The antibody covered a patch of loops and flanking helices on thioredoxin from Methanomicrobiales. Its heavy chain lay mainly over two loops and an adjoining helix, while its light chain reached across to a helical face bearing acidic side chains.

Target sequence: MAVKVLSFYQDGCMGCLEQESINKEIEADLEIEIEAIDAKEHQEYISRYGLKVTPTTIILCDDQVVEKVEGILLQEEFLELLTKYL

Starting antibody Fv: VH: QVQLQQSGAELVRPGTSVKVSCKASGYDFTDGLLEWIKQRPGQGLEWIGVIFQLFDFANYNEKFRVKATLTADKSSSTAYMQLSSLTSDDSAVYFCARDLFAYWGQGTLVTVSA VL: DIVMTQAAPSVPVTPGESVSISCRSSKSLSTTLGRSLLFWFLQRPGQSPQVLIYRLSNRASGVPDRFSGSGSGTAFTLRISRVEAEDVGVYYCMQFYELPLTFGSGTRLEIK

A model of the two together, with the target as the first chain:
Amino acid sequence: MAVKVLSFYQDGCMGCLEQESINKEIEADLEIEIEAIDAKEHQEYISRYGLKVTPTTIILCDDQVVEKVEGILLQEEFLELLTKYL
Amino acid sequence: QVQLQQSGAELVRPGTSVKVSCKASGYDFTDGLLEWIKQRPGQGLEWIGVIFQLFDFANYNEKFRVKATLTADKSSSTAYMQLSSLTSDDSAVYFCARDLFAYWGQGTLVTVSA
Amino acid sequence: DIVMTQAAPSVPVTPGESVSISCRSSKSLSTTLGRSLLFWFLQRPGQSPQVLIYRLSNRASGVPDRFSGSGSGTAFTLRISRVEAEDVGVYYCMQFYELPLTFGSGTRLEIK
């Protein structure tokens, strides 16, 4: 099972600054890579993932969306979600 | 130079609607999001909601969900807030703000008077 | 909704002295990383609000170092040292921990 994590952000997004810090801790703790994606620079994902807000976290397993979290995803919840699929 | 220029003061009657504009300049209008804030005399600041211009999506304080409608026009770099079914409680100064509240419009006074 | 309480509606100060403005939240504003999602704003007479402090203790661009924010959990303080005449206005705290964003009722800084 290939797990991929996408973190969508945009400039001037208050929650995005906090989510970036959380993502760095998750990457360090689990030794995974979270792909940070600027929603403005990659607008093709807006319709693909139904993006409405930033931050938005997408978890993929074998290229299928298994989690979509709109808004800040705090470290405890993020770890709980990831342990379902790792 | 980032600027948010709001429309002028409004004197309107109860039961009508008003539309306040916030014209952005000095940056790409689709960068980030734009907040709307209400300030009544003798009361502090109230958050109305936020518009994500890139996504054409707005999120509202439940208190304002029926009262306010947030929209944006990318071609004119202008955000709008429409207030409906006006009452005297809607008399206030209304602000737009962006970039973690680093930039504010000058405010728009709305006065609802019989 | 998180209630933000500023118990003092006004605080008098003599220019050159220091003052502290208090803010309390009805719920902890700390993230799991220990950061507090608490902002401070100043609104000078006849002007729009301006951000002074974001995320507890970070000064916004152009804000002098005589402004400092501190606190944790549910209790927060803005300290202004060597108060100047231009510091007159209403100070608001705001939480960004959850929607809807909510402000304190404001504390007016008055020159004696």

No experiment stands behind these structures or binding outcomes; all are predictions. Residues are numbered sequentially along each chain, not by an antibody scheme.

At the start, heavy-chain Phe52, Leu54, Phe55 and Phe57 of CDR-H2 covered the region around target Ile46 and Val53. Both chains surrounded target Met14, and salt bridges reached target Lys40 and Glu18. Each round made substitutions in the best design so far, called the reference.

In round 1, heavy-chain T30I was compared with the reference, and its predicted binding was far worse. Thr30, in CDR-H1, had only grazed target Gln10 and Lys40, and the variant could not be placed reliably. Such faint contacts did not explain so large a loss.

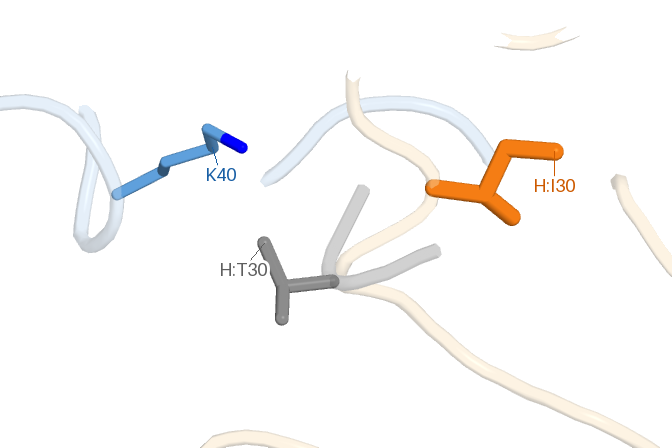
Heavy-chain T30I is overlaid on the earlier pose near target Lys40, with the old side chain gray, the new one orange and the target blue. Throughout, dashed lines are the polar contacts of just the one model drawn; a bond that most other predictions lack is treated as absent in the text.

Introduced together in round 2, heavy-chain F52R and light-chain L33F, R55T and F96L produced a large loss in predicted binding. Heavy-chain Phe52 had rested on target Val53. Light-chain Leu33 had lain along the helix at target Ile22, Arg55 had paired with target Glu18, and Phe96 had covered target Met14. No dependable pose emerged, and the blame could not be divided.

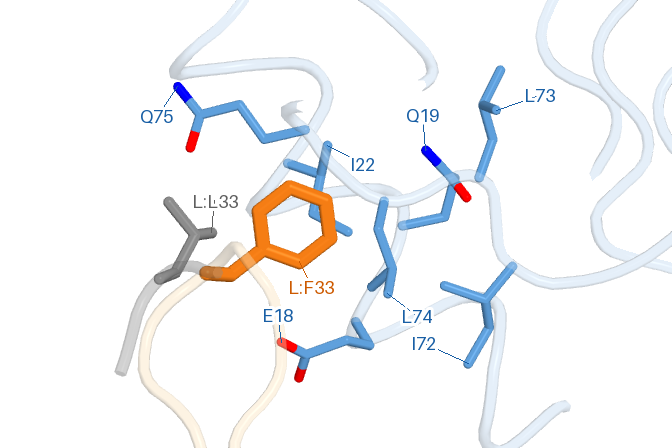
Light-chain L33F is overlaid on the earlier pose near target Glu18, Ile22 and Leu74.

Round 3 made heavy-chain F55I: modelled binding deteriorated sharply. The phenyl ring had nestled among target Gln10, Ala39, Ile46 and the loop from Leu51 to Thr54. The variant had no convincing pose. Isoleucine is also hydrophobic, so the site probably depended on the ring's breadth and shape.

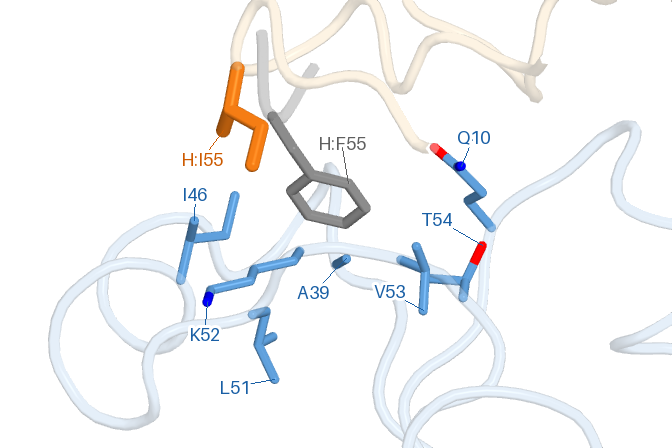
Heavy-chain F55I is shown with target Gln10, Ala39, Ile46 and Leu51 to Thr54.

In round 4, the computed outcome of heavy-chain L33P and L100P was a much more stable complex, and the variant became the reference. In CDR-H1, Leu33 had brushed target Gly12 and Cys13, whereas Pro33 brushed Gln10 and Gly12. In CDR-H3, Pro100 kept the leucine's contact with target Met14 but gave up Cys13. Target Gln10 also gained a backbone hydrogen bond from heavy-chain Thr30 and a contact with heavy-chain Leu54. Proline restricts the backbone and may have settled the loops into a better fit, although neither substitution was tested alone.

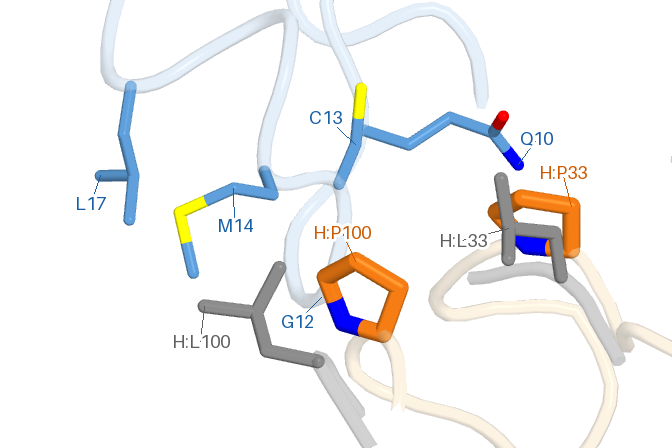
Heavy-chain L33P and L100P are shown with target Gln10, Gly12, Cys13 and Met14.

In round 5, heavy-chain F57D pushed predicted binding steeply downward. Phe57 had lain against target Lys52 and Val53, but aspartate reached only Lys52. The new hydrogen bond to target Gln10 vanished, as did the contact between light-chain Thr31 and target Leu74. A negative charge beside the lysine apparently could not replace nonpolar cover for the valine.

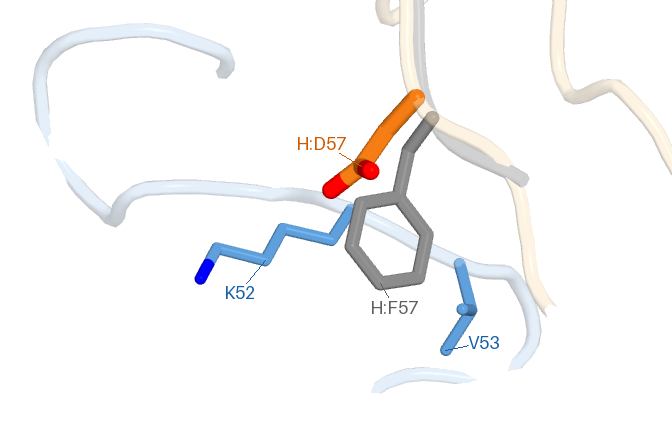
Heavy-chain F57D is shown with target Lys52 and Val53.

The heavy-chain R98K variant of round 6 was predicted to bind worse than the reference. Arg98, in CDR-H3, had just reached target Gly12, while lysine made no lasting contact. Because the charge was conserved, arginine's reach or hydrogen bonding may have mattered.

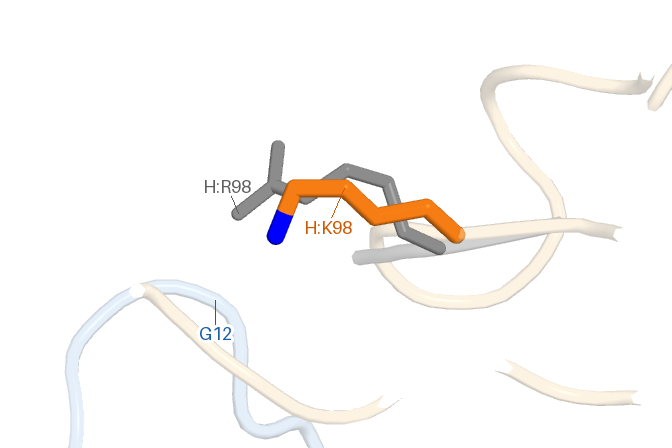
Heavy-chain R98K is shown with target Gly12.

Introduced in round 7, heavy-chain L54I, F55Y and D99G with light-chain F39R caused a large loss in computed binding. Heavy-chain Leu54 and Phe55 had shared the surface around target Ala39 and Ile46, and Asp99 had met target Gly12. Light-chain Phe39 had flanked target Met14. A charge beside that methionine was plausibly costly, but without a reliable pose the causes remained uncertain.

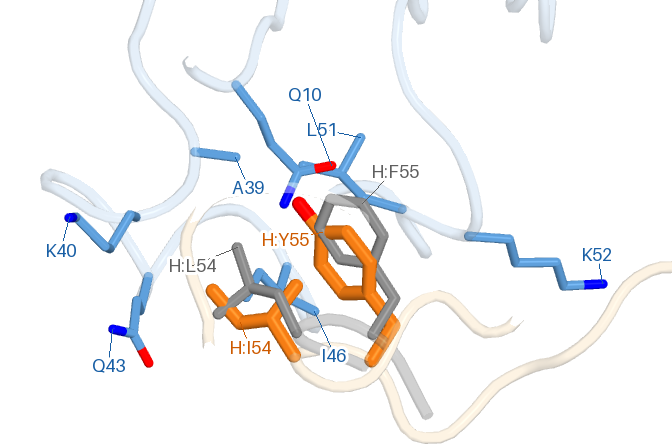
Heavy-chain L54I and F55Y are overlaid on the earlier pose near target Gln10, Ala39 and Ile46.

Round 8 made heavy-chain L54F: predicted binding fell far below the reference. Phenylalanine kept the leucine's contacts with target Lys40, Gln43 and Ile46 but lost Gln10 and Ala39. A hydrogen bond from heavy-chain Thr30 to target Lys40 and a contact from light-chain Thr32 to target Glu76 did not compensate. The ring probably fitted less closely than the smaller, branched leucine.

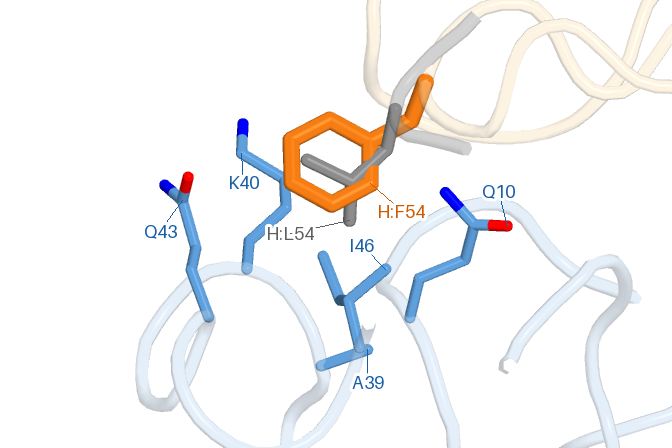
Heavy-chain L54F is shown with target Gln10, Ala39, Lys40, Gln43 and Ile46.

In round 9, the modelled outcome of heavy-chain F52G and F57N was a greatly destabilized complex. Both rings had touched target Val53, and Phe57 had also met target Lys52. No trustworthy pose remained, consistent with the removal of nonpolar cover from this loop.

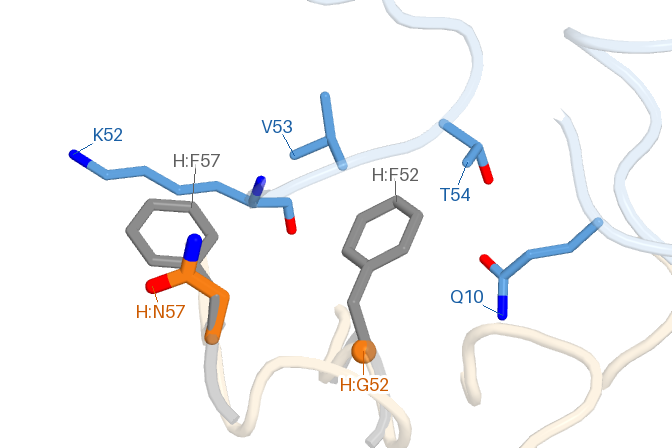
Heavy-chain F52G and F57N are overlaid on the earlier pose near target Lys52, Val53 and Thr54.

In round 10, heavy-chain D31S and F57M pushed expected binding downward. Ser31 removed a negative charge near target Asp11 but surrendered the salt bridge to target Lys40. Met57, like aspartate before it, held target Lys52 and lost Val53. Either loss could have contributed.

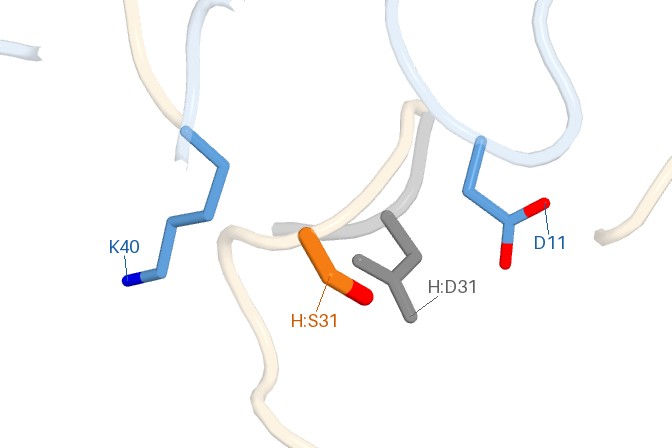
Heavy-chain D31S is shown with target Asp11 and Lys40.

The heavy-chain G32A variant of round 11 was predicted to bind better and became the reference. Gly32 had formed a backbone-to-backbone hydrogen bond with target Asp11, whereas alanine rested against target Gly12. Heavy-chain Asp31 gained a main-chain hydrogen bond with that glycine, and heavy-chain Asp99 reached target Met14. The added methyl group seemed to shift CDR-H1 into a better alignment with the target loop.

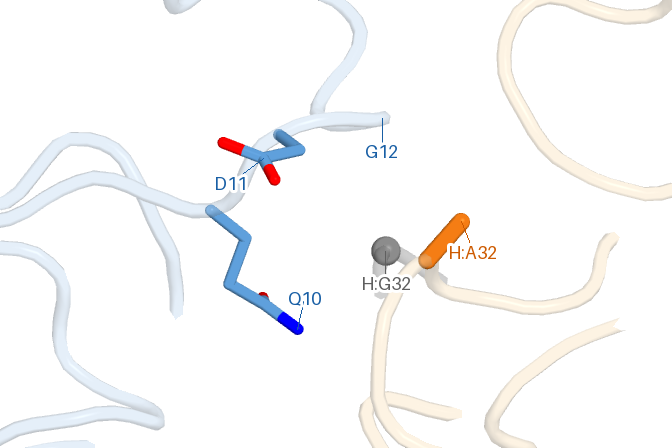
Heavy-chain G32A is shown with target Gln10, Asp11 and Gly12.

Introduced in round 12, heavy-chain D31S, A32H, D99S and A102D produced a gain in predicted binding, and all were carried forward. Ser31 lost the salt bridge to target Lys40 but kept the backbone bond to target Gly12, against which His32 now lay. Ser99 only skimmed target Met14, and position 102 made no steady contact before or after.

Elsewhere, heavy-chain Pro33 and Pro100 settled against target Gln10 and Gly12, respectively. Light-chain Arg55 reached target Leu17, while light-chain Thr31 lost its hydrogen bond to target Glu18. Closer packing may have outweighed the lost polar contacts, but the credit belonged to the combination.

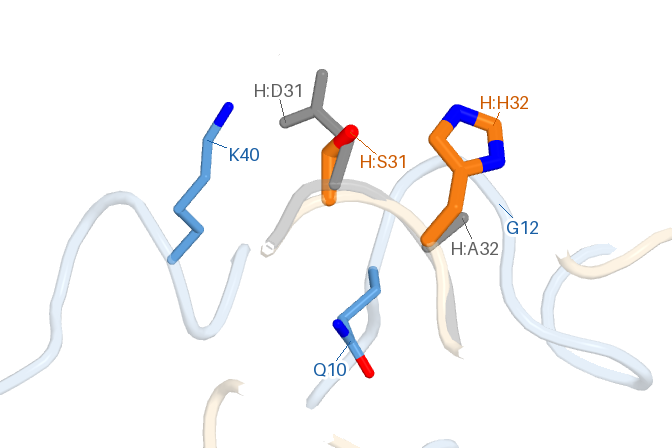
Heavy-chain D31S and A32H are shown with target Gln10, Gly12 and Lys40.

Round 13 paired heavy-chain F52W with light-chain L37E: computed binding deteriorated. Tryptophan kept target Val53 and added Cys13 and Thr54. However, heavy-chain Ser31 and His32 shifted from target Gly12 to Asp11, and heavy-chain Asp28 lost its salt bridge to target Lys40. Light-chain Glu37 lost the leucine's contact with target Glu18, perhaps through charge repulsion. Extra contacts at one position thus did not guarantee a better interface.

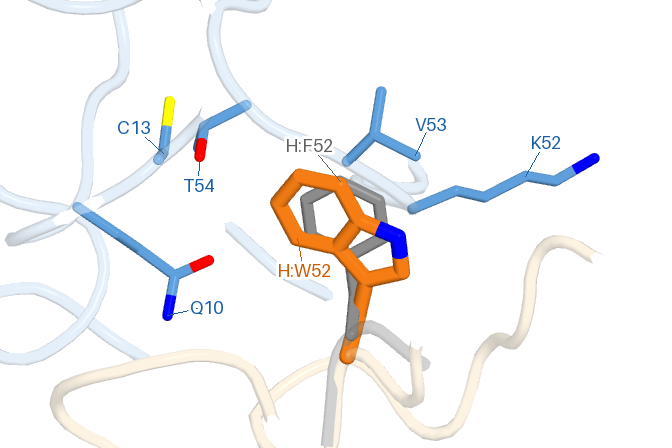
Heavy-chain F52W is shown with target Cys13, Val53 and Thr54.

In round 14, the predicted outcome of heavy-chain P33E and F57A with light-chain T32S and L33D was a much less stable complex. Heavy-chain Glu33 only grazed target Gln10 and Cys13, where proline had fitted closely, and Ala57 lost target Val53. Light-chain Ser32 gained a hydrogen bond to target Gln75. Light-chain Asp33 bonded to target Ser21, but it gave up the leucine's packing along the helix and brought a like charge near target Glu25. The new hydrogen bonds apparently did not repay these costs.

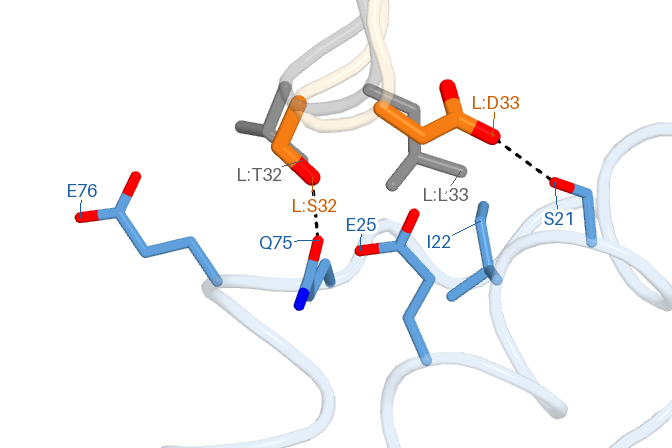
Light-chain T32S and L33D are shown with target Ser21, Ile22, Glu25 and Gln75.

In round 15, heavy-chain S31A left predicted binding essentially where it was, and the reference kept serine. Both residues made the same main-chain hydrogen bond with target Gly12, which suggested that the hydroxyl contributed little.

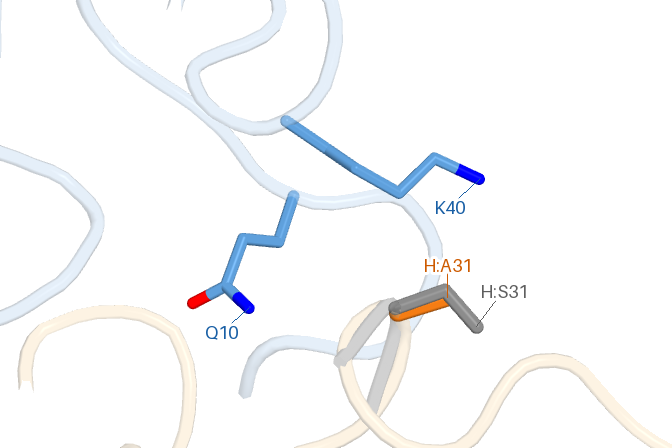
Heavy-chain S31A is shown with target Gln10 and Lys40.

The round 16 variant, heavy-chain D28Y, L54W and F57Y with light-chain L37F, was predicted to bind far worse. Heavy-chain Asp28 had paired with target Lys40, Leu54 had fitted beside target Ala39, and Phe57 had covered target Val53. Light-chain Leu37 had leaned on target Glu18. Every replacement was larger, so crowding was plausible, but the model gave no reliable pose to confirm it.

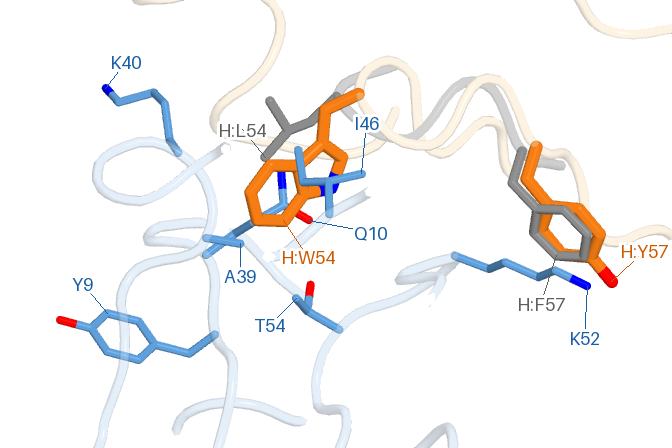
Heavy-chain L54W and F57Y are overlaid on the earlier pose near target Ala39, Lys40, Ile46 and Lys52.

Introduced in round 17, light-chain R55N and F96K produced a large loss in modelled binding. Arg55, in CDR-L2, had touched target Leu17 and formed a salt bridge with Glu18. Phe96, in CDR-L3, had covered target Met14 and Glu18. The variant could not be positioned with confidence, possibly because it both broke an ion pair and put a charge beside the methionine.

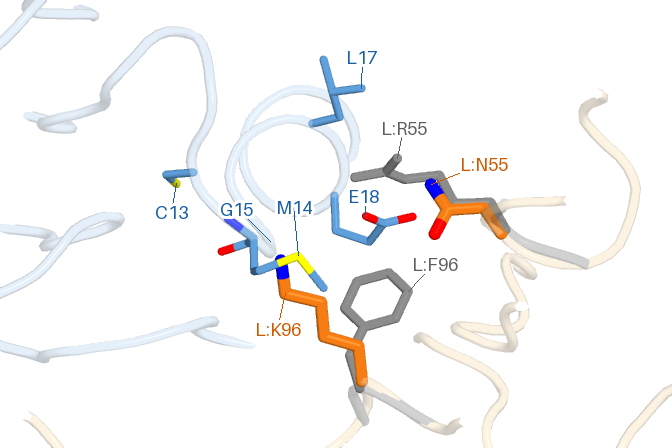
Light-chain R55N and F96K are overlaid on the earlier pose near target Met14, Leu17 and Glu18.

In round 18, heavy-chain F57L and light-chain F96I drove predicted binding sharply downward. Heavy-chain Leu57 kept target Lys52 but lost Val53, and light-chain Ile96 kept target Met14 but lost Glu18. Light-chain Arg55 also stopped packing against target Leu17 and Glu18. The aliphatic side chains seemed unable to span what the rings had covered.

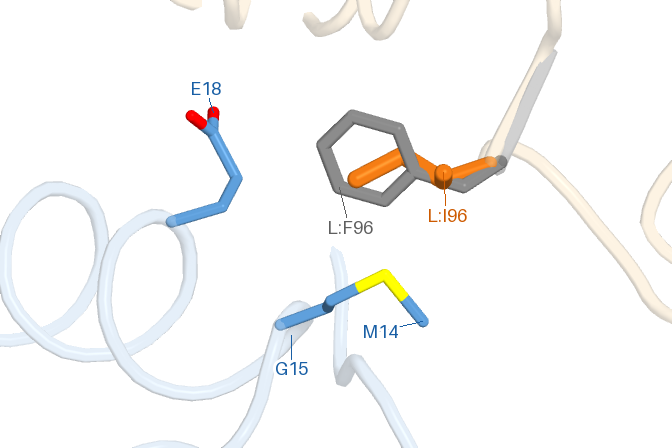
Light-chain F96I is shown with target Met14, Gly15 and Glu18.

The best design was the reference from round 12, which was predicted to bind far better than the start and had a confidently modelled interface. It carried heavy-chain D31S, G32H, L33P, D99S, L100P and A102D, with the light chain unchanged.

Final sequence: VH: QVQLQQSGAELVRPGTSVKVSCKASGYDFTSHPLEWIKQRPGQGLEWIGVIFQLFDFANYNEKFRVKATLTADKSSSTAYMQLSSLTSDDSAVYFCARSPFDYWGQGTLVTVSA VL: DIVMTQAAPSVPVTPGESVSISCRSSKSLSTTLGRSLLFWFLQRPGQSPQVLIYRLSNRASGVPDRFSGSGSGTAFTLRISRVEAEDVGVYYCMQFYELPLTFGSGTRLEIK

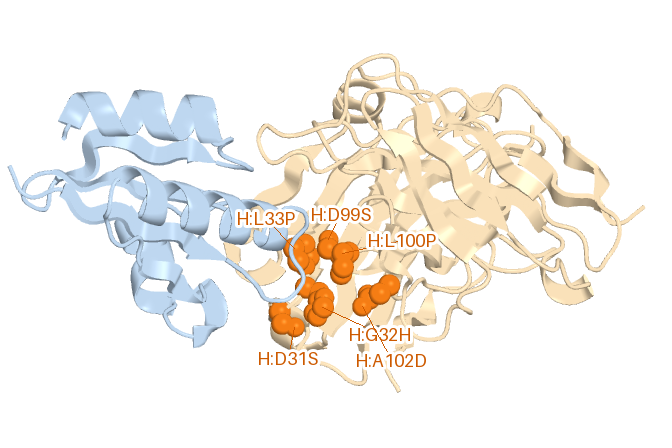
The final complex is shown with the target pale blue, the binder pale orange and the side chains that differ from the start as orange spheres.

Overall, the predictions favored a closely shaped hydrophobic CDR-H2, with heavy-chain Leu54 beside target Ala39, Phe55 between target Ile46 and the neighboring loop, and Phe52 and Phe57 over target Val53. Single substitutions supported this at positions 54, 55 and 57. The gains came from heavy-chain changes around the target loop from Gln10 to Met14: prolines at 33 and 100, tested as a pair, and a side chain at 32 against target Gly12. Heavy-chain position 31 bonded through its backbone and accepted serine or alanine, while Thr30 and Arg98 fared better than their replacements.

The best model also kept heavy-chain Phe101 and light-chain Phe39 and Phe96 around target Met14, and light-chain Leu33 and Leu37 along the acidic helix. Light-chain Arg55 paired with target Glu18, and heavy-chain Asp28 with target Lys40, although none of these residues was tested alone. The predictions disfavored variants that trimmed the interface's aromatic rings, enlarged heavy-chain Leu54, or placed acidic side chains near the target's glutamates.